Mutating a minibinder against a Streptomyces STAS domain-containing protein

The target is a STAS domain-containing protein from Streptomyces.

Target sequence: MEPVGPAHWAPAGEHRLLKDANGLLVAELRGDVDLATATGLRLWLDSLLRLDAPGHVVDLRPVAFIDSTGLSLLLRFRGRVLAAERGFALLCDAGQRRLLHAHGTLDVFEPTATLTEALVRAAAGGEPVRRGRPWTPAPPR

Starting binder sequence: PTFWDVVGLRYIAAYERFYAQTKGRWDRDTLEEVLSRLEVGLSLAEKFRVREPIIAKLKEYVEAVKRMLA

The two are predicted to dock like this:
Amino acid sequence: MEPVGPAHWAPAGEHRLLKDANGLLVAELRGDVDLATATGLRLWLDSLLRLDAPGHVVDLRPVAFIDSTGLSLLLRFRGRVLAAERGFALLCDAGQRRLLHAHGTLDVFEPTATLTEALVRAAAGGEPVRRGRPWTPAPPR
Amino acid sequence: PTFWDVVGLRYIAAYERFYAQTKGRWDRDTLEEVLSRLEVGLSLAEKFRVREPIIAKLKEYVEAVKRMLA
Repeated sequence: MEPVGPAHWAPAGEHRLLKDANGLLVAELRGDVDLATATGLRLWLDSLLRLDAPGHVVDLRPVAFIDSTGLSLLLRFRGRVLAAERGFALLCDAGQRRLLHAHGTLDVFEPTATLTEALVRAAAGGEPVRRGRPWTPAPPR
Repeated sequence: PTFWDVVGLRYIAAYERFYAQTKGRWDRDTLEEVLSRLEVGLSLAEKFRVREPIIAKLKEYVEAVKRMLA
């Protein structure tokens, strides 16, 4: 009788790490991002912070579904990126934008619709554009 | 199905998959996280007037997890 490996756990999607000409890291997420997959994804995202980079893009467009666990995970990662004084951008499609709005996270993420826009925002080096209101990241938990 | 019907179904599917993977054997911290997940799904399903069978299934799962916490 062969042991059943981790096939009963949904594997984390085959996430990809890309780097642009300016050293920005693009994390291309795939599959489902939920309670069952969150631990593996968290460890992988944390490993990106050990790399030298001026900023990070998280590309959600290949993700089939993200729930509130997944959104909390991305908020945590965003907070860590900003605490490291790096730029952050979230890239998502129109349906994912509606999910962010419904979950009350749209204003925090301010997602971009195109990779070019995401790279420009992440390249800003973590310096937020002030529009009459200060913005500071929440402390890590 | 509408966009929000699909969201409701996806919350149901995520719960069912996690239950199948773990056989429902959860410590209290995990139970509380599962309940929080389901309650977000149910809140969205009610807000966007998702189809009644989907709302009913979400309510069923919320109550089942609350009983496990009691």

All structures and binding effects described here are computed predictions, and none has been measured.

1. The first mutant carries Arg10→Pro in binder helix 1, and in silico it underperforms the starting design, which serves as the baseline. Arg10 forms a salt bridge with target Asp32 and rests against target Phe65. With proline the bridge is gone and the binder sits differently, placing residue 10 against target Phe65, Asp67, Leu99 and His103. Proline has neither a charge nor a backbone amide hydrogen, so both the lost ion pair and a disturbed helix may contribute.

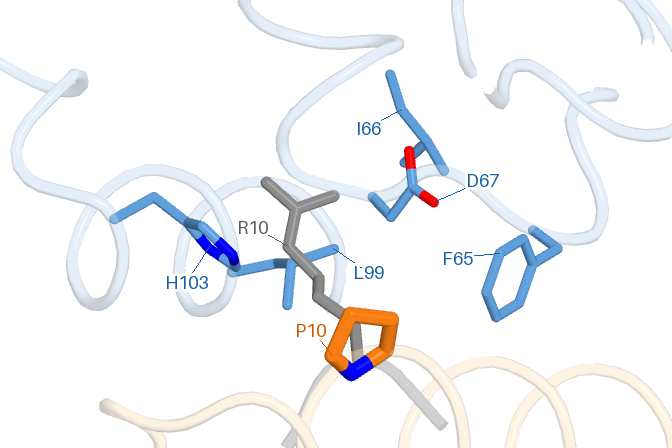
Arg10→Pro, with the old binder overlaid on the new pose, showing the old side chain in gray, the new one in orange and target Phe65, Ile66, Asp67, Leu99 and His103 in blue. Throughout, dashed lines are the polar contacts of just the one model drawn; a bond that most other predictions lack is treated as absent in the text.

2. With Phe3→Leu, near the start of helix 1, the modelled interface deteriorates. The phenyl ring lies against target Gly95 and Arg98, whereas leucine reaches only Arg98. Glycine leaves an open patch on a helix surface, and this baseline appears to benefit from a broad ring covering it.

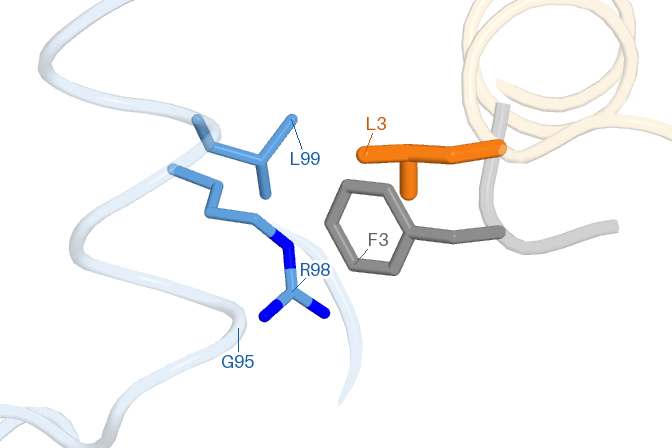
Phe3→Leu beside target Gly95, Arg98 and Leu99.

3. Arg37→Lys, in helix 2, performs about as well as the baseline in silico and is not adopted. Arginine touches target Thr69 and hydrogen-bonds to it. Lysine touches target Ser68 and Thr69 and moves the hydrogen bond to Ser72. Trading one hydroxyl partner for another seems to be an even exchange.

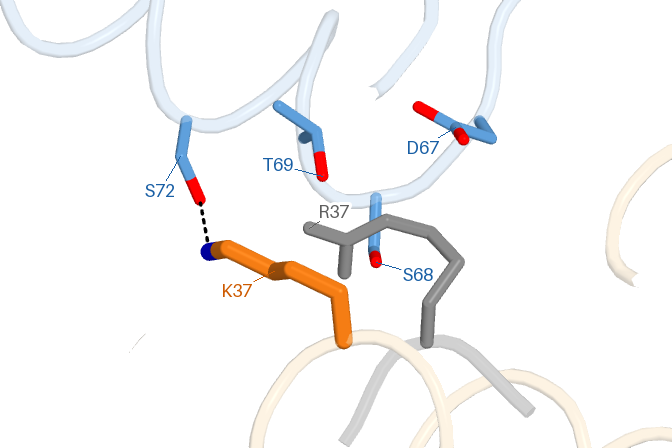
Arg37→Lys with target Asp67, Ser68, Thr69 and Ser72.

4. The Val40→Leu mutant underperforms in silico. Valine, on helix 2, sits against target Ser68, but the leucine mutant cannot be placed reliably, so its contacts are unknown. Leucine generally suits helices better than valine, which suggests that the trouble is a lack of room for the longer side chain.

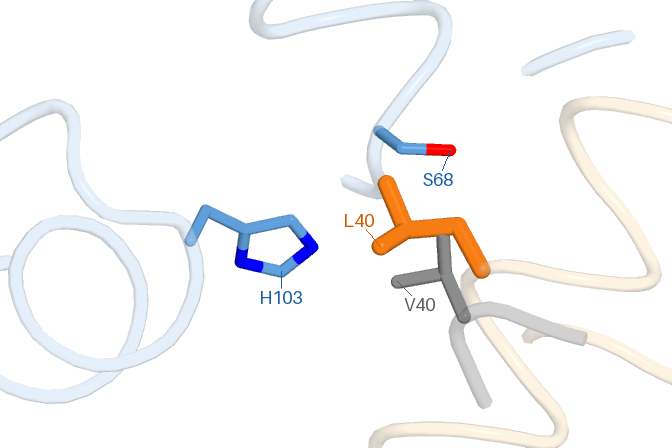
Val40→Leu near target Ser68 and His103.

5. Phe3→Asp causes the modelled interface to deteriorate. The ring's contacts with target Gly95 and Arg98 disappear, and aspartate finds no lasting partner, not even the oppositely charged Arg98. Binder Trp4 gains a contact with target Leu99, which is apparently too little compensation in this baseline.

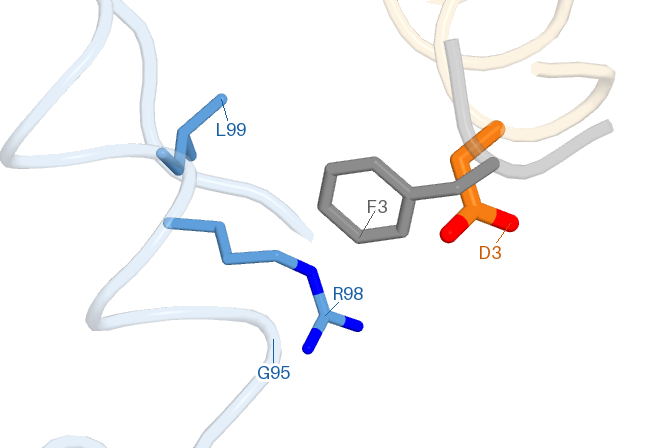
Phe3→Asp shown with target Gly95, Arg98 and Leu99.

6. Arg10→Met underperforms by a wide margin in silico. Where arginine pairs with target Asp32 and leans on Phe65, methionine leaves the binder without a dependable position. Methionine is long and comfortable in a helix, so helix disruption is an unlikely common cause for this result and that of proline. The simpler inference is that the positive charge matters.

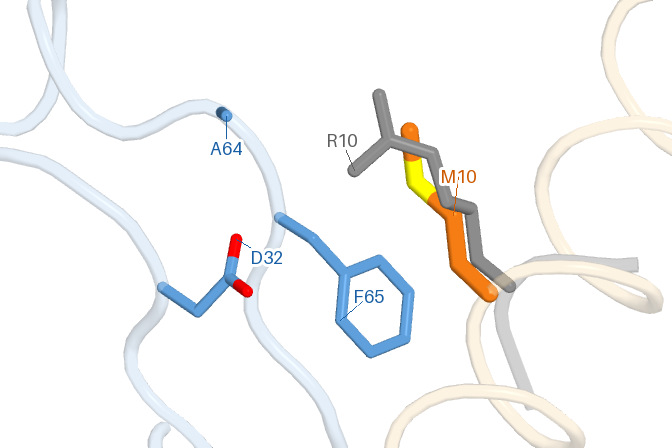
Arg10→Met with target Asp32, Ala64 and Phe65.

7. On introducing Leu44→Tyr in helix 2, the modelled interface deteriorates sharply. Leucine fits against target Ala102 and His103, while the mutant gives no trustworthy arrangement of the two chains. A rigid, hydroxyl-tipped ring is probably too large or too polar for this spot on the target helix.

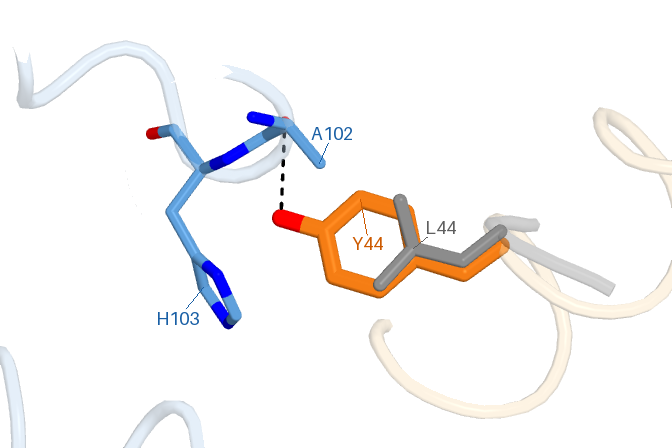
Leu44→Tyr next to target Ala102 and His103.

8. Glu33→Tyr, also in helix 2, greatly underperforms in silico. Glutamate touches target Leu35, but with tyrosine the placement of the binder becomes uncertain. An aromatic ring could in principle pack well against leucine, so the contacts do not explain the size of the loss.

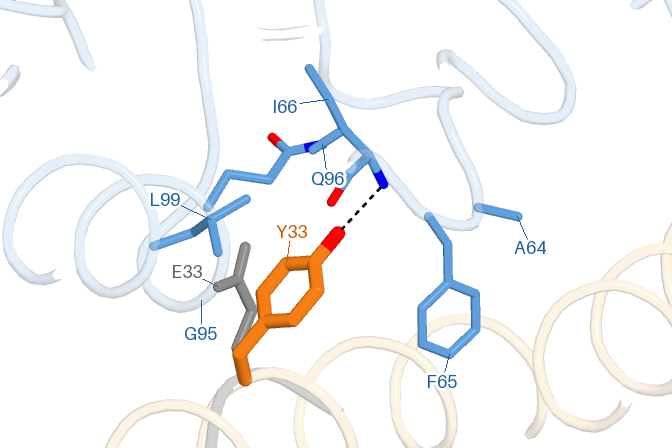
Glu33→Tyr, with the old binder superimposed on the new pose, and target Ala64, Phe65, Ile66, Gly95, Gln96 and Leu99.

9. With Gln21→Leu in helix 1, the modelled interface improves, and this mutant becomes the baseline. Glutamine contacts target His8, whereas leucine only grazes target Ala36. Elsewhere, binder Glu33 gains a hydrogen bond to target Thr69. Since leucine itself touches so little, the benefit may be indirect, perhaps arising from a steadier helix or a small adjustment in how the binder sits.

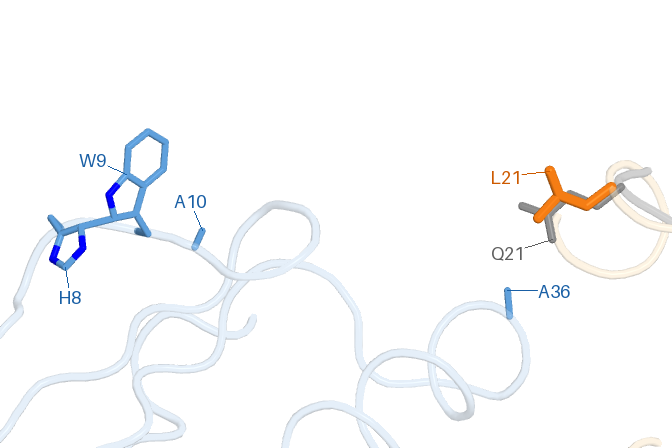
Gln21→Leu with target His8, Trp9, Ala10 and Ala36.

10. The Tyr11→Asn mutant severely underperforms the new baseline in silico. From helix 1, tyrosine lies against target Phe65 and Asp67 and hydrogen-bonds to both His103 and the backbone of Ser68. No reliable binding mode emerges with asparagine. Its amide can form hydrogen bonds, but it presumably lacks the reach and the ring surface to engage all these partners together.

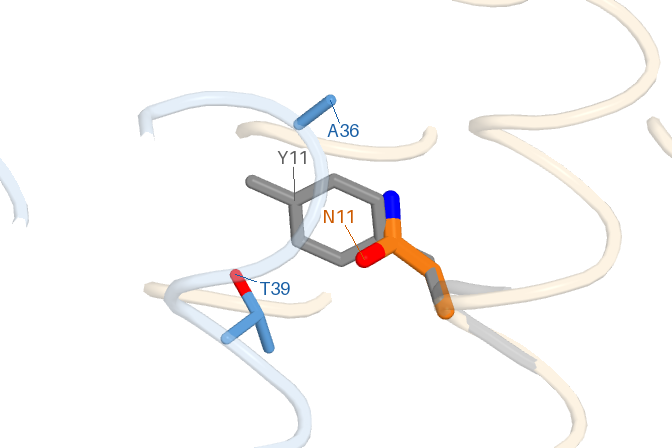
Tyr11→Asn, with the old binder overlaid on the new pose, and target Ala36 and Thr39.

11. Arg37→Asn outperforms the baseline by a wide margin in silico and is carried forward together with Leu21. In the Leu21 background, Arg37 touches target Leu35 and Asp67 and forms a salt bridge with the latter. Asparagine keeps the Leu35 contact and hydrogen-bonds to three consecutive target residues, Asp67, Ser68 and Thr69. Binder Phe3 and Trp4 also gain contact with target Leu99, and binder Val7 with target Phe65, while binder Glu33 loses its hold on Leu35. The short amide, both a donor and an acceptor, probably matches this polar patch better than arginine or lysine and lets helix 1 settle more closely.

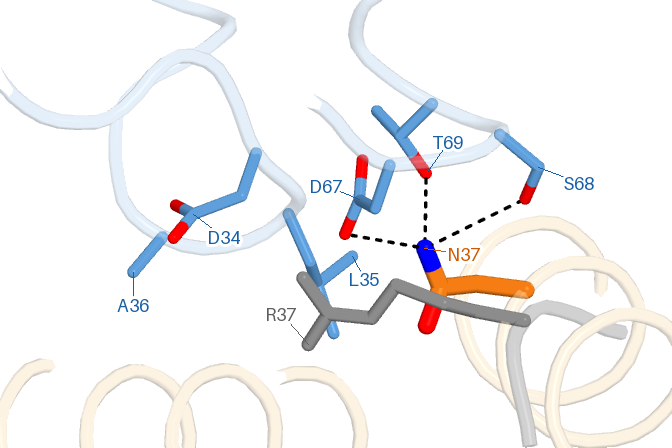
Arg37→Asn among target Asp34, Leu35, Ala36, Asp67, Ser68 and Thr69.

12. Phe3→Asp, now made in the baseline carrying Leu21 and Asn37, leaves performance in silico essentially unchanged and is not kept. Phenylalanine covers target Gly95, Arg98 and Leu99, and aspartate again makes no persistent contact. The same mutation is harmful in mutant 5, so the interface may now be secure enough elsewhere to spare the ring. A mutation's effect depends on its background.

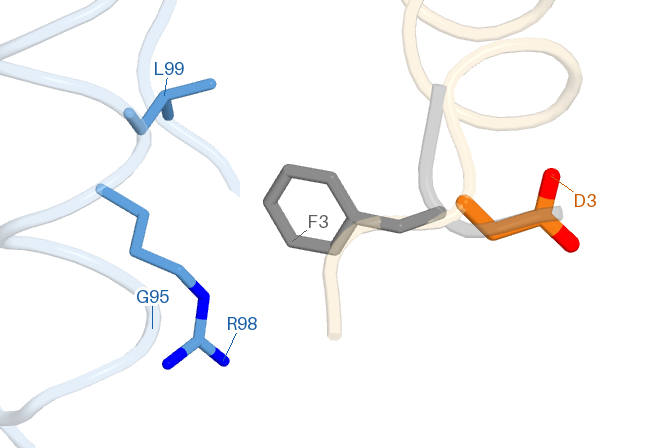
Phe3→Asp alongside target Gly95, Arg98 and Leu99.

13. The Phe3→Asn mutant is about level with the baseline in silico, and the baseline stands. Asparagine holds none of the ring's contacts steadily, and binder Val7 loses its contact with target Leu99 as well. Tolerance of both a neutral and an acidic side chain supports the view that position 3 now contributes little.

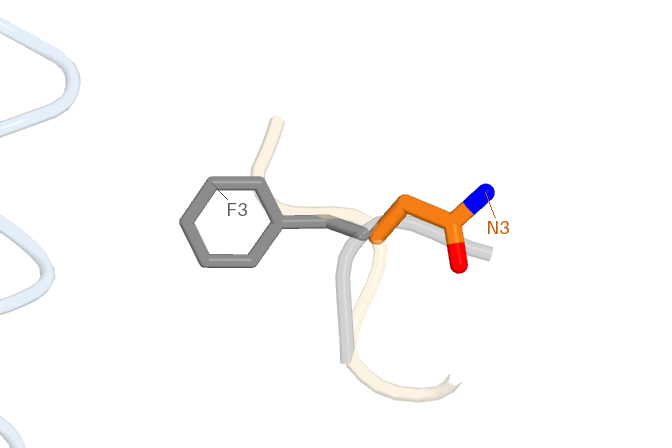
Phe3→Asn, with the old binder superimposed on the new pose and no target residue near enough to draw.

14. With Val40→Thr, the modelled interface neither improves nor deteriorates appreciably, so valine stays. Both residues rest against target Ser68. Threonine has nearly the shape of valine but carries a hydroxyl group. Taken with the leucine mutant, this suggests that size matters more than polarity here.

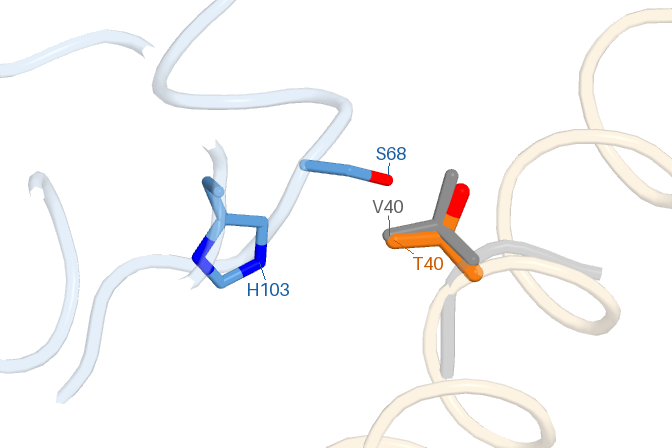
Val40→Thr near target Ser68 and His103.

15. Phe3→Tyr roughly matches the baseline in silico and does not replace it. Tyrosine retains the contact with target Arg98 but gives up Gly95 and Leu99. Once more, reduced packing at this end of helix 1 carries no evident cost.

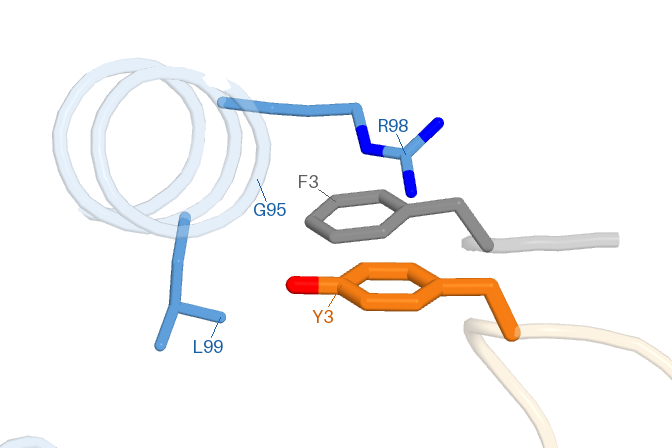
Phe3→Tyr beside target Gly95, Arg98 and Leu99.

16. Phe18→Ile, in helix 1, makes little difference in silico, and phenylalanine is retained. Isoleucine preserves the contacts with target Leu35 and Ala36 and adds target Trp9. Binder Leu21 now reaches target Trp9 and Ala10, and binder Arg17 exchanges target Ala36 for Ala10. Either hydrophobic side chain seems adequate, and the added contacts bring no clear advantage.

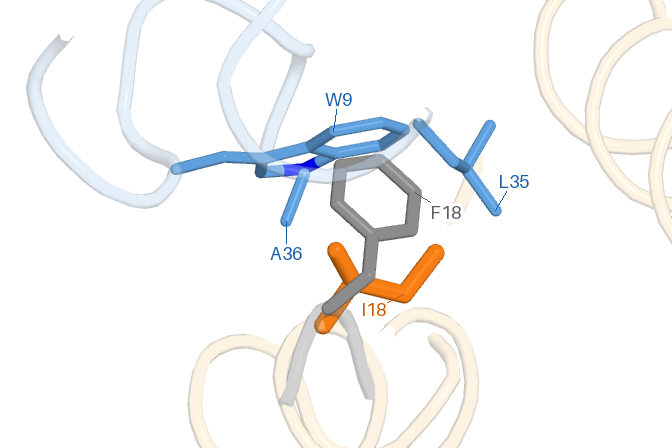
Phe18→Ile, with the old binder overlaid on the new pose, and target Trp9, Leu35 and Ala36.

The best design overall is mutant 11, Gln21→Leu/Arg37→Asn. It far outperforms the starting design in silico, and its interface is predicted with confidence.

Final binder sequence: PTFWDVVGLRYIAAYERFYALTKGRWDRDTLEEVLSNLEVGLSLAEKFRVREPIIAKLKEYVEAVKRMLA

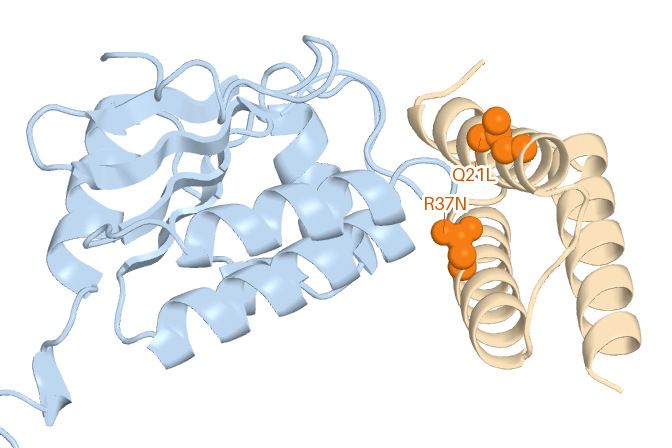
The whole final complex, with the target in pale blue, the binder in pale orange and the side chains from Gln21→Leu/Arg37→Asn as orange spheres.

The predictions favor a binder with three well-placed polar anchors. These are a positive charge at position 10 facing target Asp32, a tyrosine at 11 spanning target Phe65, Asp67, Ser68 and His103, and a short amide at 37 bonding to target Asp67, Ser68 and Thr69. Around them, they favor a hydrophobic residue at 18 over target Leu35 and Ala36, a small branched residue at 40 against target Ser68, and leucine at 44 against target Ala102 and His103. Leucine is also preferred to glutamine at 21, despite making little contact.

Binder Trp4, Val7, Ala14, Arg17, Val34 and Phe48 add packing, although their individual importance is untested, and position 3 becomes tolerant once Leu21 and Asn37 are present. The changes that the predictions warn against are removing the charge at 10, shortening the side chain at 11, lengthening it at 40, and placing tyrosine at 33 or 44.